Biochemist: The target is the cell division protein ZapA from a Gammaproteobacteria bacterium: MSAETVTLHILGKAYHVTSPADEVEALKATAQELDRRMHQVRDGSRVLDNERVAVMVALNALHESRALEQNVGDADGLREQLDALAERVAASVAEHLPAADS

The starting design is an antibody Fv: VH: QVQLQESGPGLVKPSETLSVTCTVSGGFSSSSYYVYGWIRQPPGKGLEWIGSIESSGSTNYNPSLKSRVTISVDTSKNQFSLKLSSVTAADTAVYYCARADVGNRPFFPEPVAVYFHHWGQGTLVTVSS VL: DIQMTQSPSTLSASVGDSVTITCRASQSINNDLAWYQQKPGKAPKLLIYKASTLYSGVPSRFSGSGSGTEFTLTISSLQPDDFATYYCQQAGSPLLTFGQGTKLEIK

Backbone model:
């Protein structure tokens, strides 16, 4: 399994993330969504550092994940897929944005 | 698209309480973060912010009006209201309600920045004996 | 209490002109500033927020710049629909204030 270094831009800052080659496109899509959400929080907020913005985005993402789990009930396959995605996002964010986890 | 509609009495006597109500189409959301505001404009003059209430319930009032102003919410009627006590002719104005769309998710960091994205059409309230 | 001063109070221009309206804050508000357009008998309409971010549906001939205490709204290639009154509003404090307005009139 080859690993690649991917450069992501989030609020204009570069982050270098190691990714399995077959996960690179999913990682880039996740980073684009993260960047979009962080801009939304920043635009509605007075002067905040990127750490506080990232923490808030992560809190809302975790809230959405828990709400989705409850709405799906016993759909174990969907829960497992969502948990796996959340773990991958949290790992990527923690490596390069230490205050934010999925 | 949200619609905001002001309603009020049109005429208020001096020293009485001015009351205006804003009806919010679709009601109040628990999944988004909004700030609801009251802004007034005396005929031929500029805009004056009166006060705001956030999704959290936090209120802020214009210091020059604070002793006379109350903003309240009635979620069962999809309304928020302005009361301004002890009015004079200087309180004659078009009264606007407005909403700031701060975030489309429930958790949002303080302090918020308020930009009013949606406005009602305004209602004129005249203070006259 | 943050006071906002607009200049000029009245501005005359022709269709096709480019104009600039200035807003000054009594203390730093970083980039927490909005611009609104208001036509007679109508509610204000948001044009720009966060000093330079164009609100959805607003034509690209509107632009904003500045930070700290000095801000500008620029309207390039004026259209007939642009003759209106313009207000800035600071959001650098929970206690919001508007500038006194700038009336843009046809020359």
């Amino acid at each position: 399994m080859s690993a690649e270094t991917v450069t992501l831009h989030i609020l204009g800052k570069a982050y270098h993330v190691t990714s399995p080659a077959d996960e690179v496109e999913a990682l880039k899509a996740t980073a684009q969504e993260l960047d979009r959400r962080m801009h939304q929080v920043r635009d509605g907020s007075r002067v905040l550092d990127n750490e506080r913005v990232a923490v808030m985005v992560a809190l809302n993402a975790l809230h959405e994940s828990r709400a989705l789990e409850q709405n799906v009930g016993d759909a174990d396959g969907l829960r497992e897929q969502l948990d796996a995605l959340a773990e991958r996002v949290a790992a990527s964010v923690a490596e390069h944005l230490p205050a934010a986890d999925s | 698209q949200v619609q905001l509609q002001e309603s009020g009495p049109g005429l208020v006597k001096p020293s009485e309480t001015l009351s205006v109500t804003c009806t919010v189409s679709g009601g109040f959301s628990s999944s988004s973060y909004y700030v609801y505001g009251w802004i007034r404009q005396p005929p031929g003059k500029g805009l004056e912010w009166i006060g705001s209430i956030e999704s959290s319930g936090s209120t802020n009032y214009n210091p020059s009006l604070k002793s006379r102003v109350t903003i309240s919410v009635d979620t069962s009627k999809n309304q928020f209201s302005l009361k301004l006590s002890s009015v004079t002719a200087a309180d004659t104005a078009v009264y606007y309600c407005a909403r700031a769309d701060v975030g489309n998710r429930p958790f949002f960091p303080e302090p918020v920045a308020v930009y009013f994205h949606h406005w009602g059409q305004g209602t004129l309230v005249t203070v006259s004996s | 209490d943050i006071q906002m001063t607009q200049s000029p109070s009245t501005l005359s221009a022709s269709v096709g002109d480019s104009v600039t309206i200035t807003c000054r804050a009594s203390q730093s508000i970083n980039n927490d500033l909005a611009w609104y357009q208001q036509k007679p008998g109508k509610a204000p309409k948001l044009l720009i927020y966060k000093a330079s971010t164009l609100y959805s549906g607003v034509p690209s001939r509107f632009s904003g710049s500045g930070s700290g205490t000095e801000f500008t709204l620029t309207i390039s290639s004026l259209q007939p629909d642009d003759f209106a009154t313009y207000y800035c509003q600071q959001a650098g404090s929970p206690l919001l204030t508007f500038g006194q307005g700038t009336k843009l009139e046809i020359k």

How does it sit?

Structural biologist: Every structure and effect on binding here is a prediction, presumably a reasonable guess, and none is measured. Numbering is sequential along each chain; H: and L: mark the antibody's heavy and light chains, and target residues have no prefix.

CDR-H3 lies across two helical stretches of ZapA, around Arg36 to Gly44 and Met56 to His63, and the loop from Ser45 to Leu48. H:Phe107, H:Phe108 and H:Pro109 rest on the helices, while the backbone of H:Pro111 to H:Ala113 hydrogen-bonds to Arg46 and Gly44. From the light chain, L:Asp32 meets Arg46, and L:Tyr49 and L:Lys50 meet Asp43.

Biochemist: What does H:N104D+H:R105M do?

Structural biologist: H:Asn104 only grazes Gln40. H:Arg105 packs on Arg37 and Asn60 and pairs with Glu64, with its charge close to Arg36 and Arg37. Computed binding goes up sharply, and this becomes the baseline. H:Asp104 forms a salt bridge with Arg36 and a backbone hydrogen bond to Gln40, while H:Met105 lies against Arg37, Gln40 and Asn60. Trading a positive charge for a negative one beside two arginines probably outweighs losing the Glu64 pairing, though the credit cannot be divided.

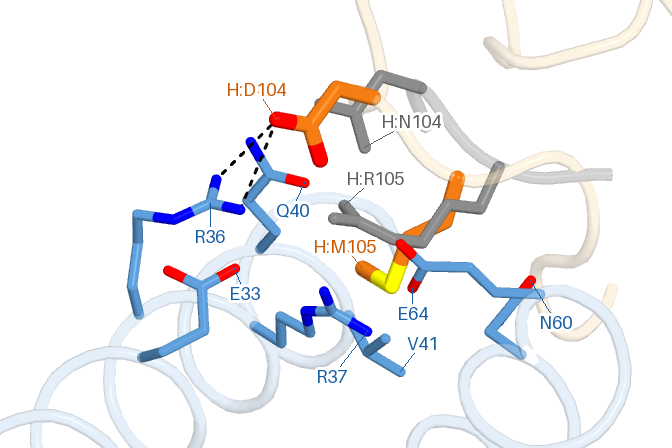
H:N104D+H:R105M near Arg36, Arg37, Gln40 and Asn60, with old side chains gray, new ones orange and target residues blue. In every panel, a dashed line is a polar contact in that particular model; the discussion ignores those that don't recur across predictions.

Biochemist: And H:G103D+H:M105F on top of that?

Structural biologist: H:Gly103 brushes Gln40, and H:Met105 has the contacts just described. The predicted effect is strongly negative. No reliable pose emerges, so I can only infer that a rigid ring fits worse than flexible methionine, or that the loop needs its glycine.

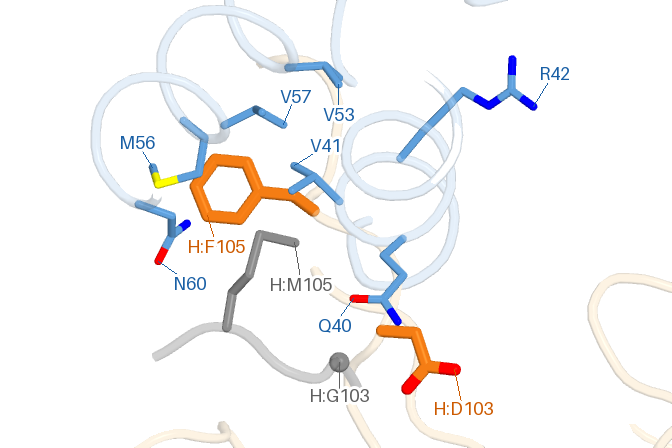
H:G103D+H:M105F laid onto the baseline's pose, near Gln40, Val41 and Asn60.

Biochemist: What about H:P106A+H:F108L?

Structural biologist: H:Pro106 hardly touches Asn60 and His63, while H:Phe108 sits on Gln40 and Val41. This design is expected to be a much weaker binder, and its placement is uncertain. Alanine may loosen the loop, or leucine may cover the helix less well than a ring.

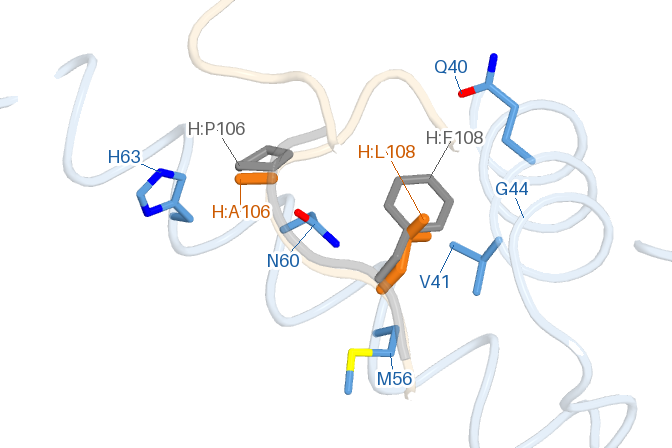
H:P106A+H:F108L near Gln40, Val41, Asn60 and His63.

Biochemist: How does H:D104N+H:F107W fare?

Structural biologist: H:Asp104 holds the Arg36 salt bridge; H:Phe107 packs on Asn60 and His63, and its backbone bonds to Asn60. The pair is predicted to be very harmful. Tryptophan keeps those contacts and adds Leu59, while asparagine keeps the Gln40 bond but loses the salt bridge. The missing charge is the visible suspect, although the larger ring may also cost something.

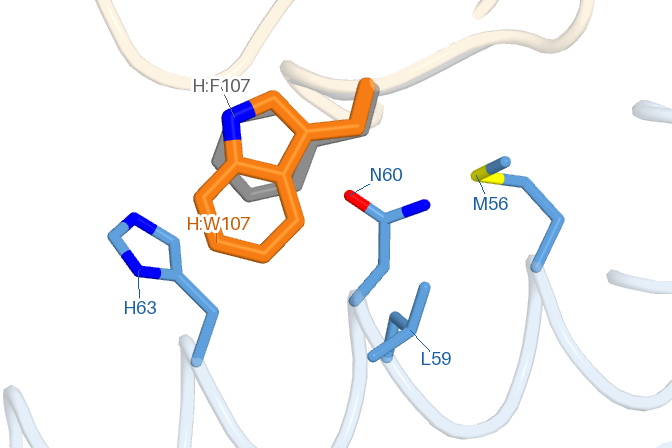
H:F107W beside Leu59, Asn60 and His63.

Biochemist: Then H:P106R+H:F107L?

Structural biologist: Both old residues face Asn60 and His63, the proline lightly and the phenylalanine closely. Computed binding drops steeply, leaving no dependable pose. Lost aromatic packing, lost loop stiffness and an added positive charge near an arginine-rich helix are all plausible causes.

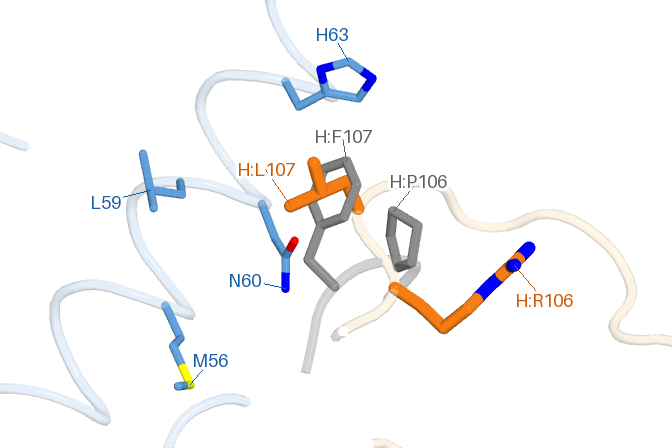
H:P106R+H:F107L near Leu59, Asn60 and His63.

Biochemist: What happens with H:G103S+L:N30T?

Structural biologist: H:Gly103 and L:Asn30 make only glancing contact, with Gln40 and Val47 respectively. The predicted effect is negative. Serine hydrogen-bonds to Gln40, and threonine has no lasting contact. However, H:Val102 leaves Gly44, H:Met105 leaves Gln40 and H:Pro109 leaves Ser45, so the new bond may come at the expense of the surrounding fit.

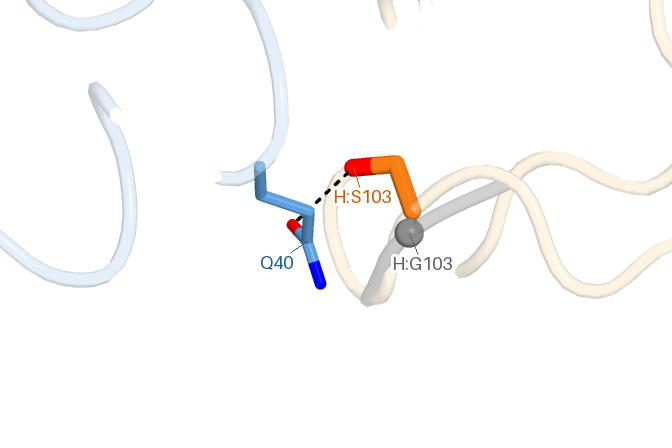
H:G103S next to Gln40.

Biochemist: And H:P111S+L:G92M?

Structural biologist: H:Pro111 rests against Arg46, which L:Gly92 barely reaches. The mutations are predicted to be harmless but bring no gain, so the baseline stays. Serine bonds to Arg46 through side chain and backbone, and methionine adds a backbone bond. Extra hydrogen bonds to this arginine may simply replace ones it could make with water.

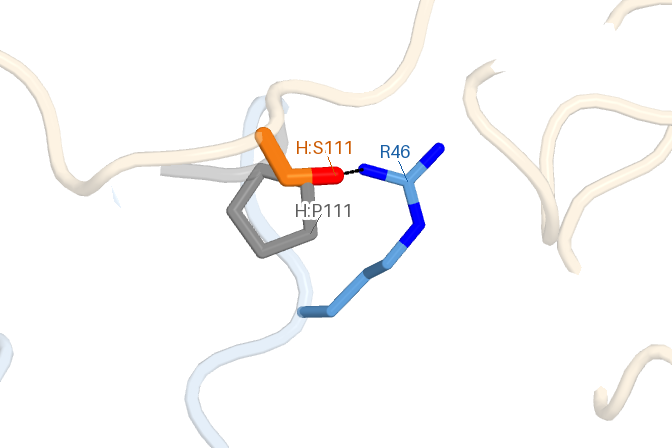
H:P111S next to Arg46.

Biochemist: What about H:P111D+L:D32Y?

Structural biologist: Again H:Pro111 packs on Arg46, and in this baseline L:Asp32 only skims it. Computed binding goes up, and both mutations are carried forward. H:Asp111 adds a salt bridge and a backbone-to-backbone bond with Arg46. L:Tyr32 packs on the same arginine and bonds to its backbone, and L:Lys50 now forms a salt bridge with Asp43. An acid plus an aromatic ring suits arginine, which probably explains the joint gain.

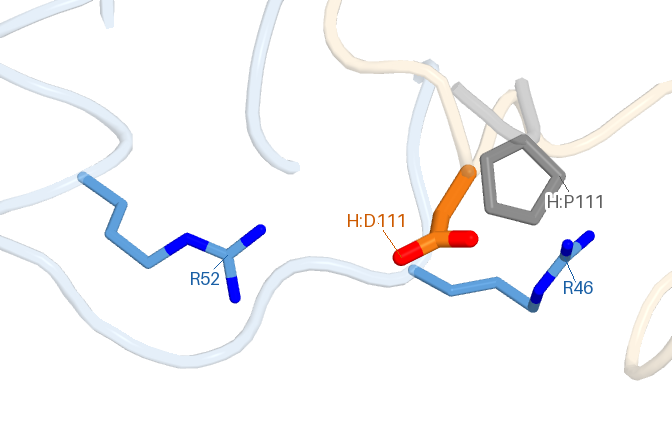
H:P111D with Arg46 and Arg52.

Biochemist: From there, H:F107L+H:D111E?

Structural biologist: H:Phe107 lies on Asn60 and His63, and H:Asp111 grips Arg46. A far weaker binder is expected, with no trustworthy pose. Glutamate keeps the charge but may be too long. Leucine at H:107 has now appeared in two large losses, which casts suspicion on it without isolating it.

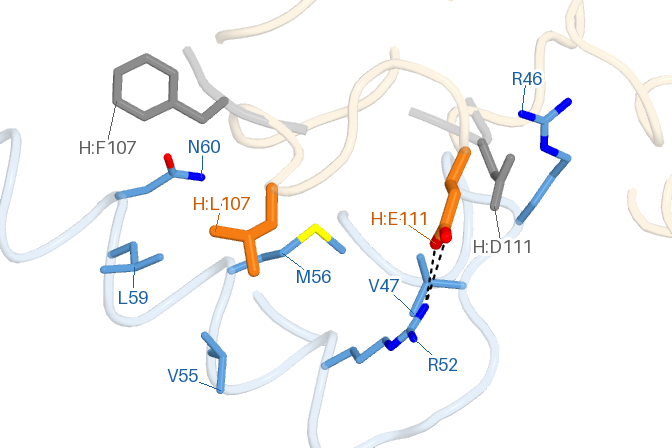
H:F107L+H:D111E near Arg46, Leu59 and Asn60.

Biochemist: How about L:Y32W+L:S93D?

Structural biologist: L:Tyr32 packs on Arg46 and bonds to its backbone, while L:Ser93 scarcely touches it. Computed binding is essentially unchanged, and neither mutation is kept. Tryptophan gives up the hydrogen bond but covers Arg46 and Leu48, perhaps an even trade. The aspartate remains peripheral and forms no salt bridge.

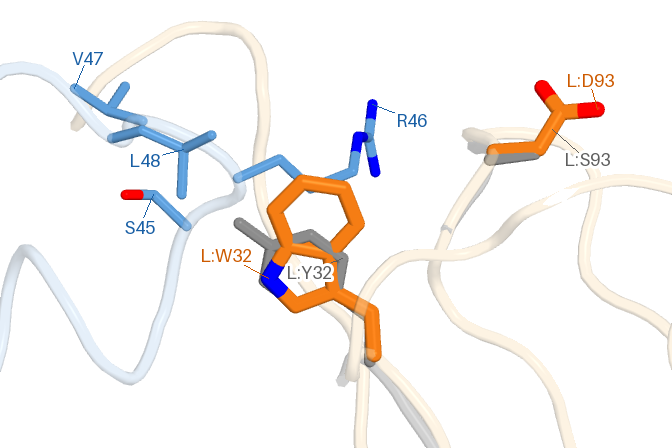
L:Y32W+L:S93D beside Arg46 and Leu48.

Biochemist: What does H:V112L+H:Y115L+L:S93T+L:P94W do?

Structural biologist: H:Val112 bonds to Arg46 through its backbone. H:Tyr115 grazes Asp43, and L:Ser93 and L:Pro94 graze Arg46. The set is predicted to be helpful and becomes the baseline. H:Leu112 keeps the backbone bond, H:Leu115 has no steady target contact, and the two light-chain residues stay marginal. H:Met105 loses a contact with Val41, and L:Ala91 a backbone bond to Arg46. The contacts do not explain this gain.

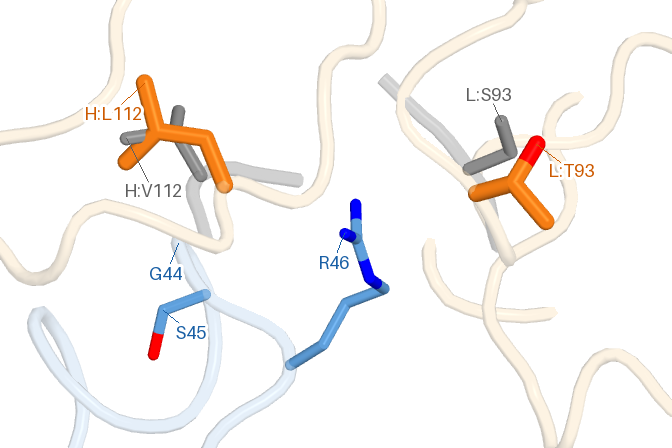
H:V112L+L:S93T near Gly44, Ser45 and Arg46.

Biochemist: And H:A113Y+L:Y32R?

Structural biologist: H:Ala113 makes a backbone-to-backbone bond with Gly44 and nestles against Ser45; L:Tyr32 lies on Arg46. Computed binding goes down. H:Tyr113 keeps the bond but packs on Gly44 instead, and L:Arg32 abandons Arg46 for the backbone of Arg42, Asp43 and Ser45. H:Val102 and H:Pro109 lose contact with Gly44 and Val47, respectively. Crowding, or replacing the ring beside Arg46 with a like charge, could be responsible.

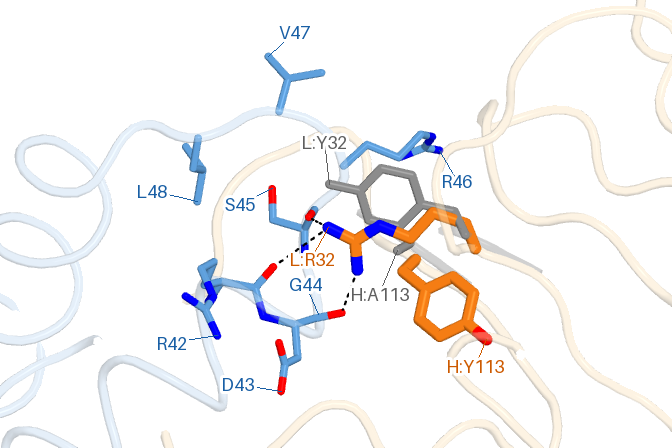
H:A113Y+L:Y32R along the stretch from Arg42 to Leu48.

Biochemist: What about H:D104I+L:Y32P?

Structural biologist: H:Asp104 engages Arg36 and Gln40, and L:Tyr32 covers Arg46. The predicted effect is severely negative, and no pose is convincing. Isoleucine cannot make the salt bridge, and proline removes the ring and may bend CDR-L1, so two arginines probably lose partners at once.

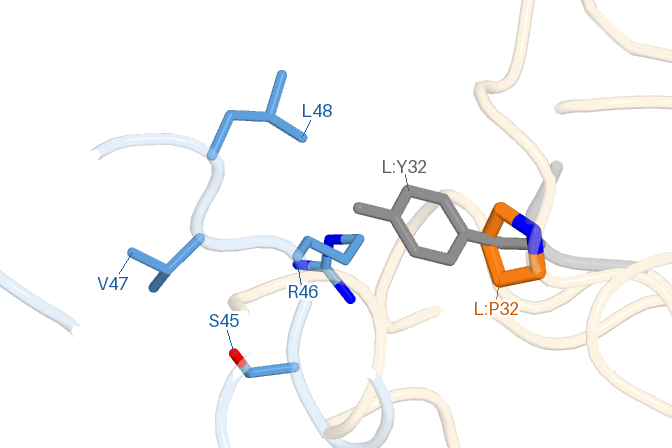
L:Y32P laid onto the baseline's pose, near Arg46 and Leu48.

Biochemist: Then H:V102A+H:G103Y?

Structural biologist: H:Val102 packs on Gly44, and H:Gly103 just reaches Gln40. This design is expected to bind much more weakly. Tyrosine takes over the Gly44 contact, while alanine merely brushes Gln40. All three replacements of H:Gly103 accompany losses, which suggests that the loop favors glycine there, though each comes with another mutation.

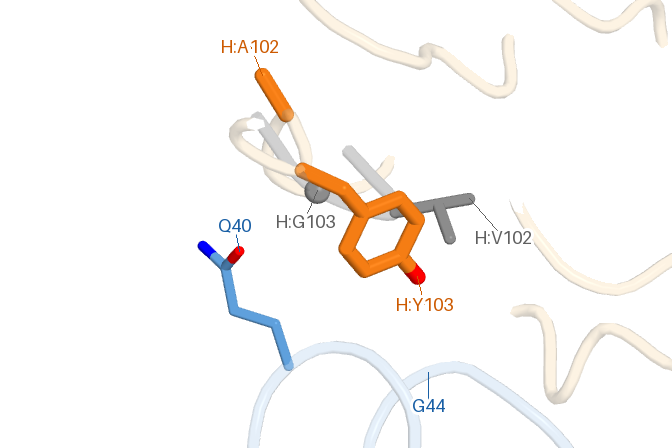
H:V102A+H:G103Y near Gln40 and Gly44.

Biochemist: How does H:F107H+L:Y32E+L:T93E+L:W94Y fare?

Structural biologist: H:Phe107 sits on Asn60 and His63, L:Tyr32 sits on Arg46, and L:Thr93 and L:Trp94 are at that arginine's fringe. Together they are predicted to be highly harmful, and the complex has no settled pose. Two packing rings give way to more polar groups, and extra acids near Arg46 apparently cannot compensate.

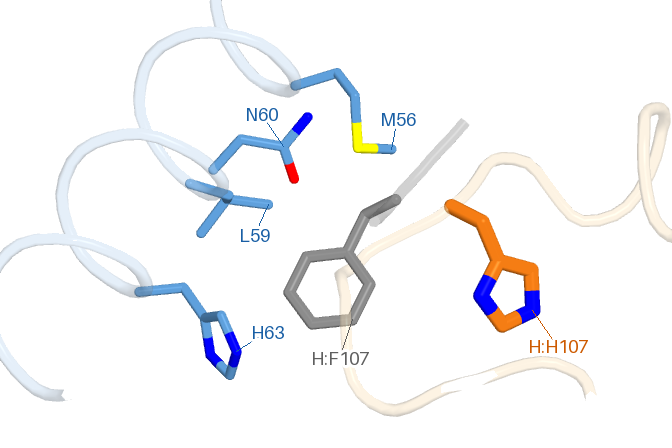
H:F107H beside Leu59, Asn60 and His63.

Biochemist: And H:F108R+H:L112V+H:A113I+L:Y32F?

Structural biologist: H:Phe108 covers Gln40 and Val41, H:Leu112 and H:Ala113 make backbone bonds to Arg46 and Gly44, and L:Tyr32 packs on Arg46. Computed binding falls a long way, with no credible pose. Valine at H:112 occurs in earlier baselines and phenylalanine preserves the ring at L:32, so I suspect the charge placed against Val41 or the bulk at H:113.

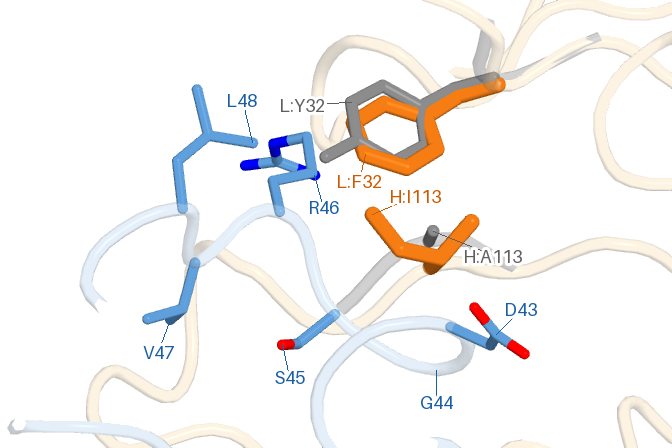
H:A113I+L:Y32F laid onto the baseline's pose, near Gly44, Ser45 and Arg46.

Biochemist: What happens with H:F108M+L:A91G?

Structural biologist: H:Phe108 rests on Gln40 and Val41, while L:Ala91 hardly meets Arg46. A weaker binder is expected. Methionine keeps Val41 but trades Gln40 for Gly44, and the glycine remains marginal. A flexible chain may fill this spot less well than a flat ring, though glycine could also loosen CDR-L3.

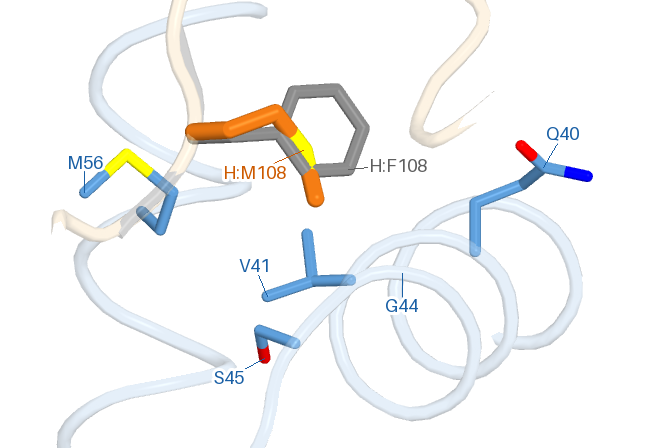
H:F108M near Gln40, Val41 and Gly44.

Biochemist: Which design comes out best overall?

Structural biologist: The one carrying H:N104D+H:R105M+H:P111D+H:V112L+H:Y115L+L:D32Y+L:S93T+L:P94W. Its interface is confidently modelled, and it is expected to be a much stronger binder than the start.

Its sequences are: VH: QVQLQESGPGLVKPSETLSVTCTVSGGFSSSSYYVYGWIRQPPGKGLEWIGSIESSGSTNYNPSLKSRVTISVDTSKNQFSLKLSSVTAADTAVYYCARADVGDMPFFPEDLAVLFHHWGQGTLVTVSS VL: DIQMTQSPSTLSASVGDSVTITCRASQSINNYLAWYQQKPGKAPKLLIYKASTLYSGVPSRFSGSGSGTEFTLTISSLQPDDFATYYCQQAGTWLLTFGQGTKLEIK

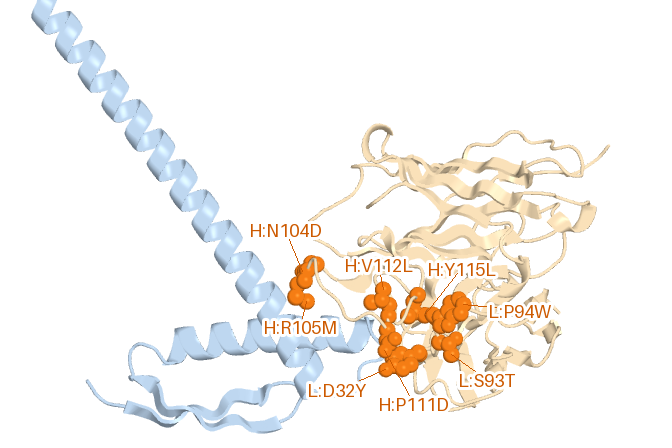
The whole final complex, with the target pale blue, the binder pale orange and side chains that differ from the start as orange spheres.

Biochemist: So what does this target want from a binder?

Structural biologist: The predictions favor short acids facing its arginines: H:Asp104 for Arg36 and H:Asp111 for Arg46. Arg46 also suits an aromatic ring at L:32, tyrosine or apparently tryptophan, and L:Lys50 complements Asp43. On the helices, they favor neutral, flexible H:Met105 by Arg37, H:Phe107 on Asn60 and His63, H:Phe108 on Gln40 and Val41, and H:Pro109 among Val41, Val47 and Met56. The backbone of H:111 to H:113 holds Arg46 and Gly44, seemingly best with a small side chain at H:113.

They disfavor positive charge near the arginines, losing the acid at H:104, replacing either phenylalanine, and disturbing H:Val102, H:Gly103 or H:Pro106. Extra hydrogen bonds are no guarantee of a predicted gain. Since every design combines mutations, each single-position preference remains an inference.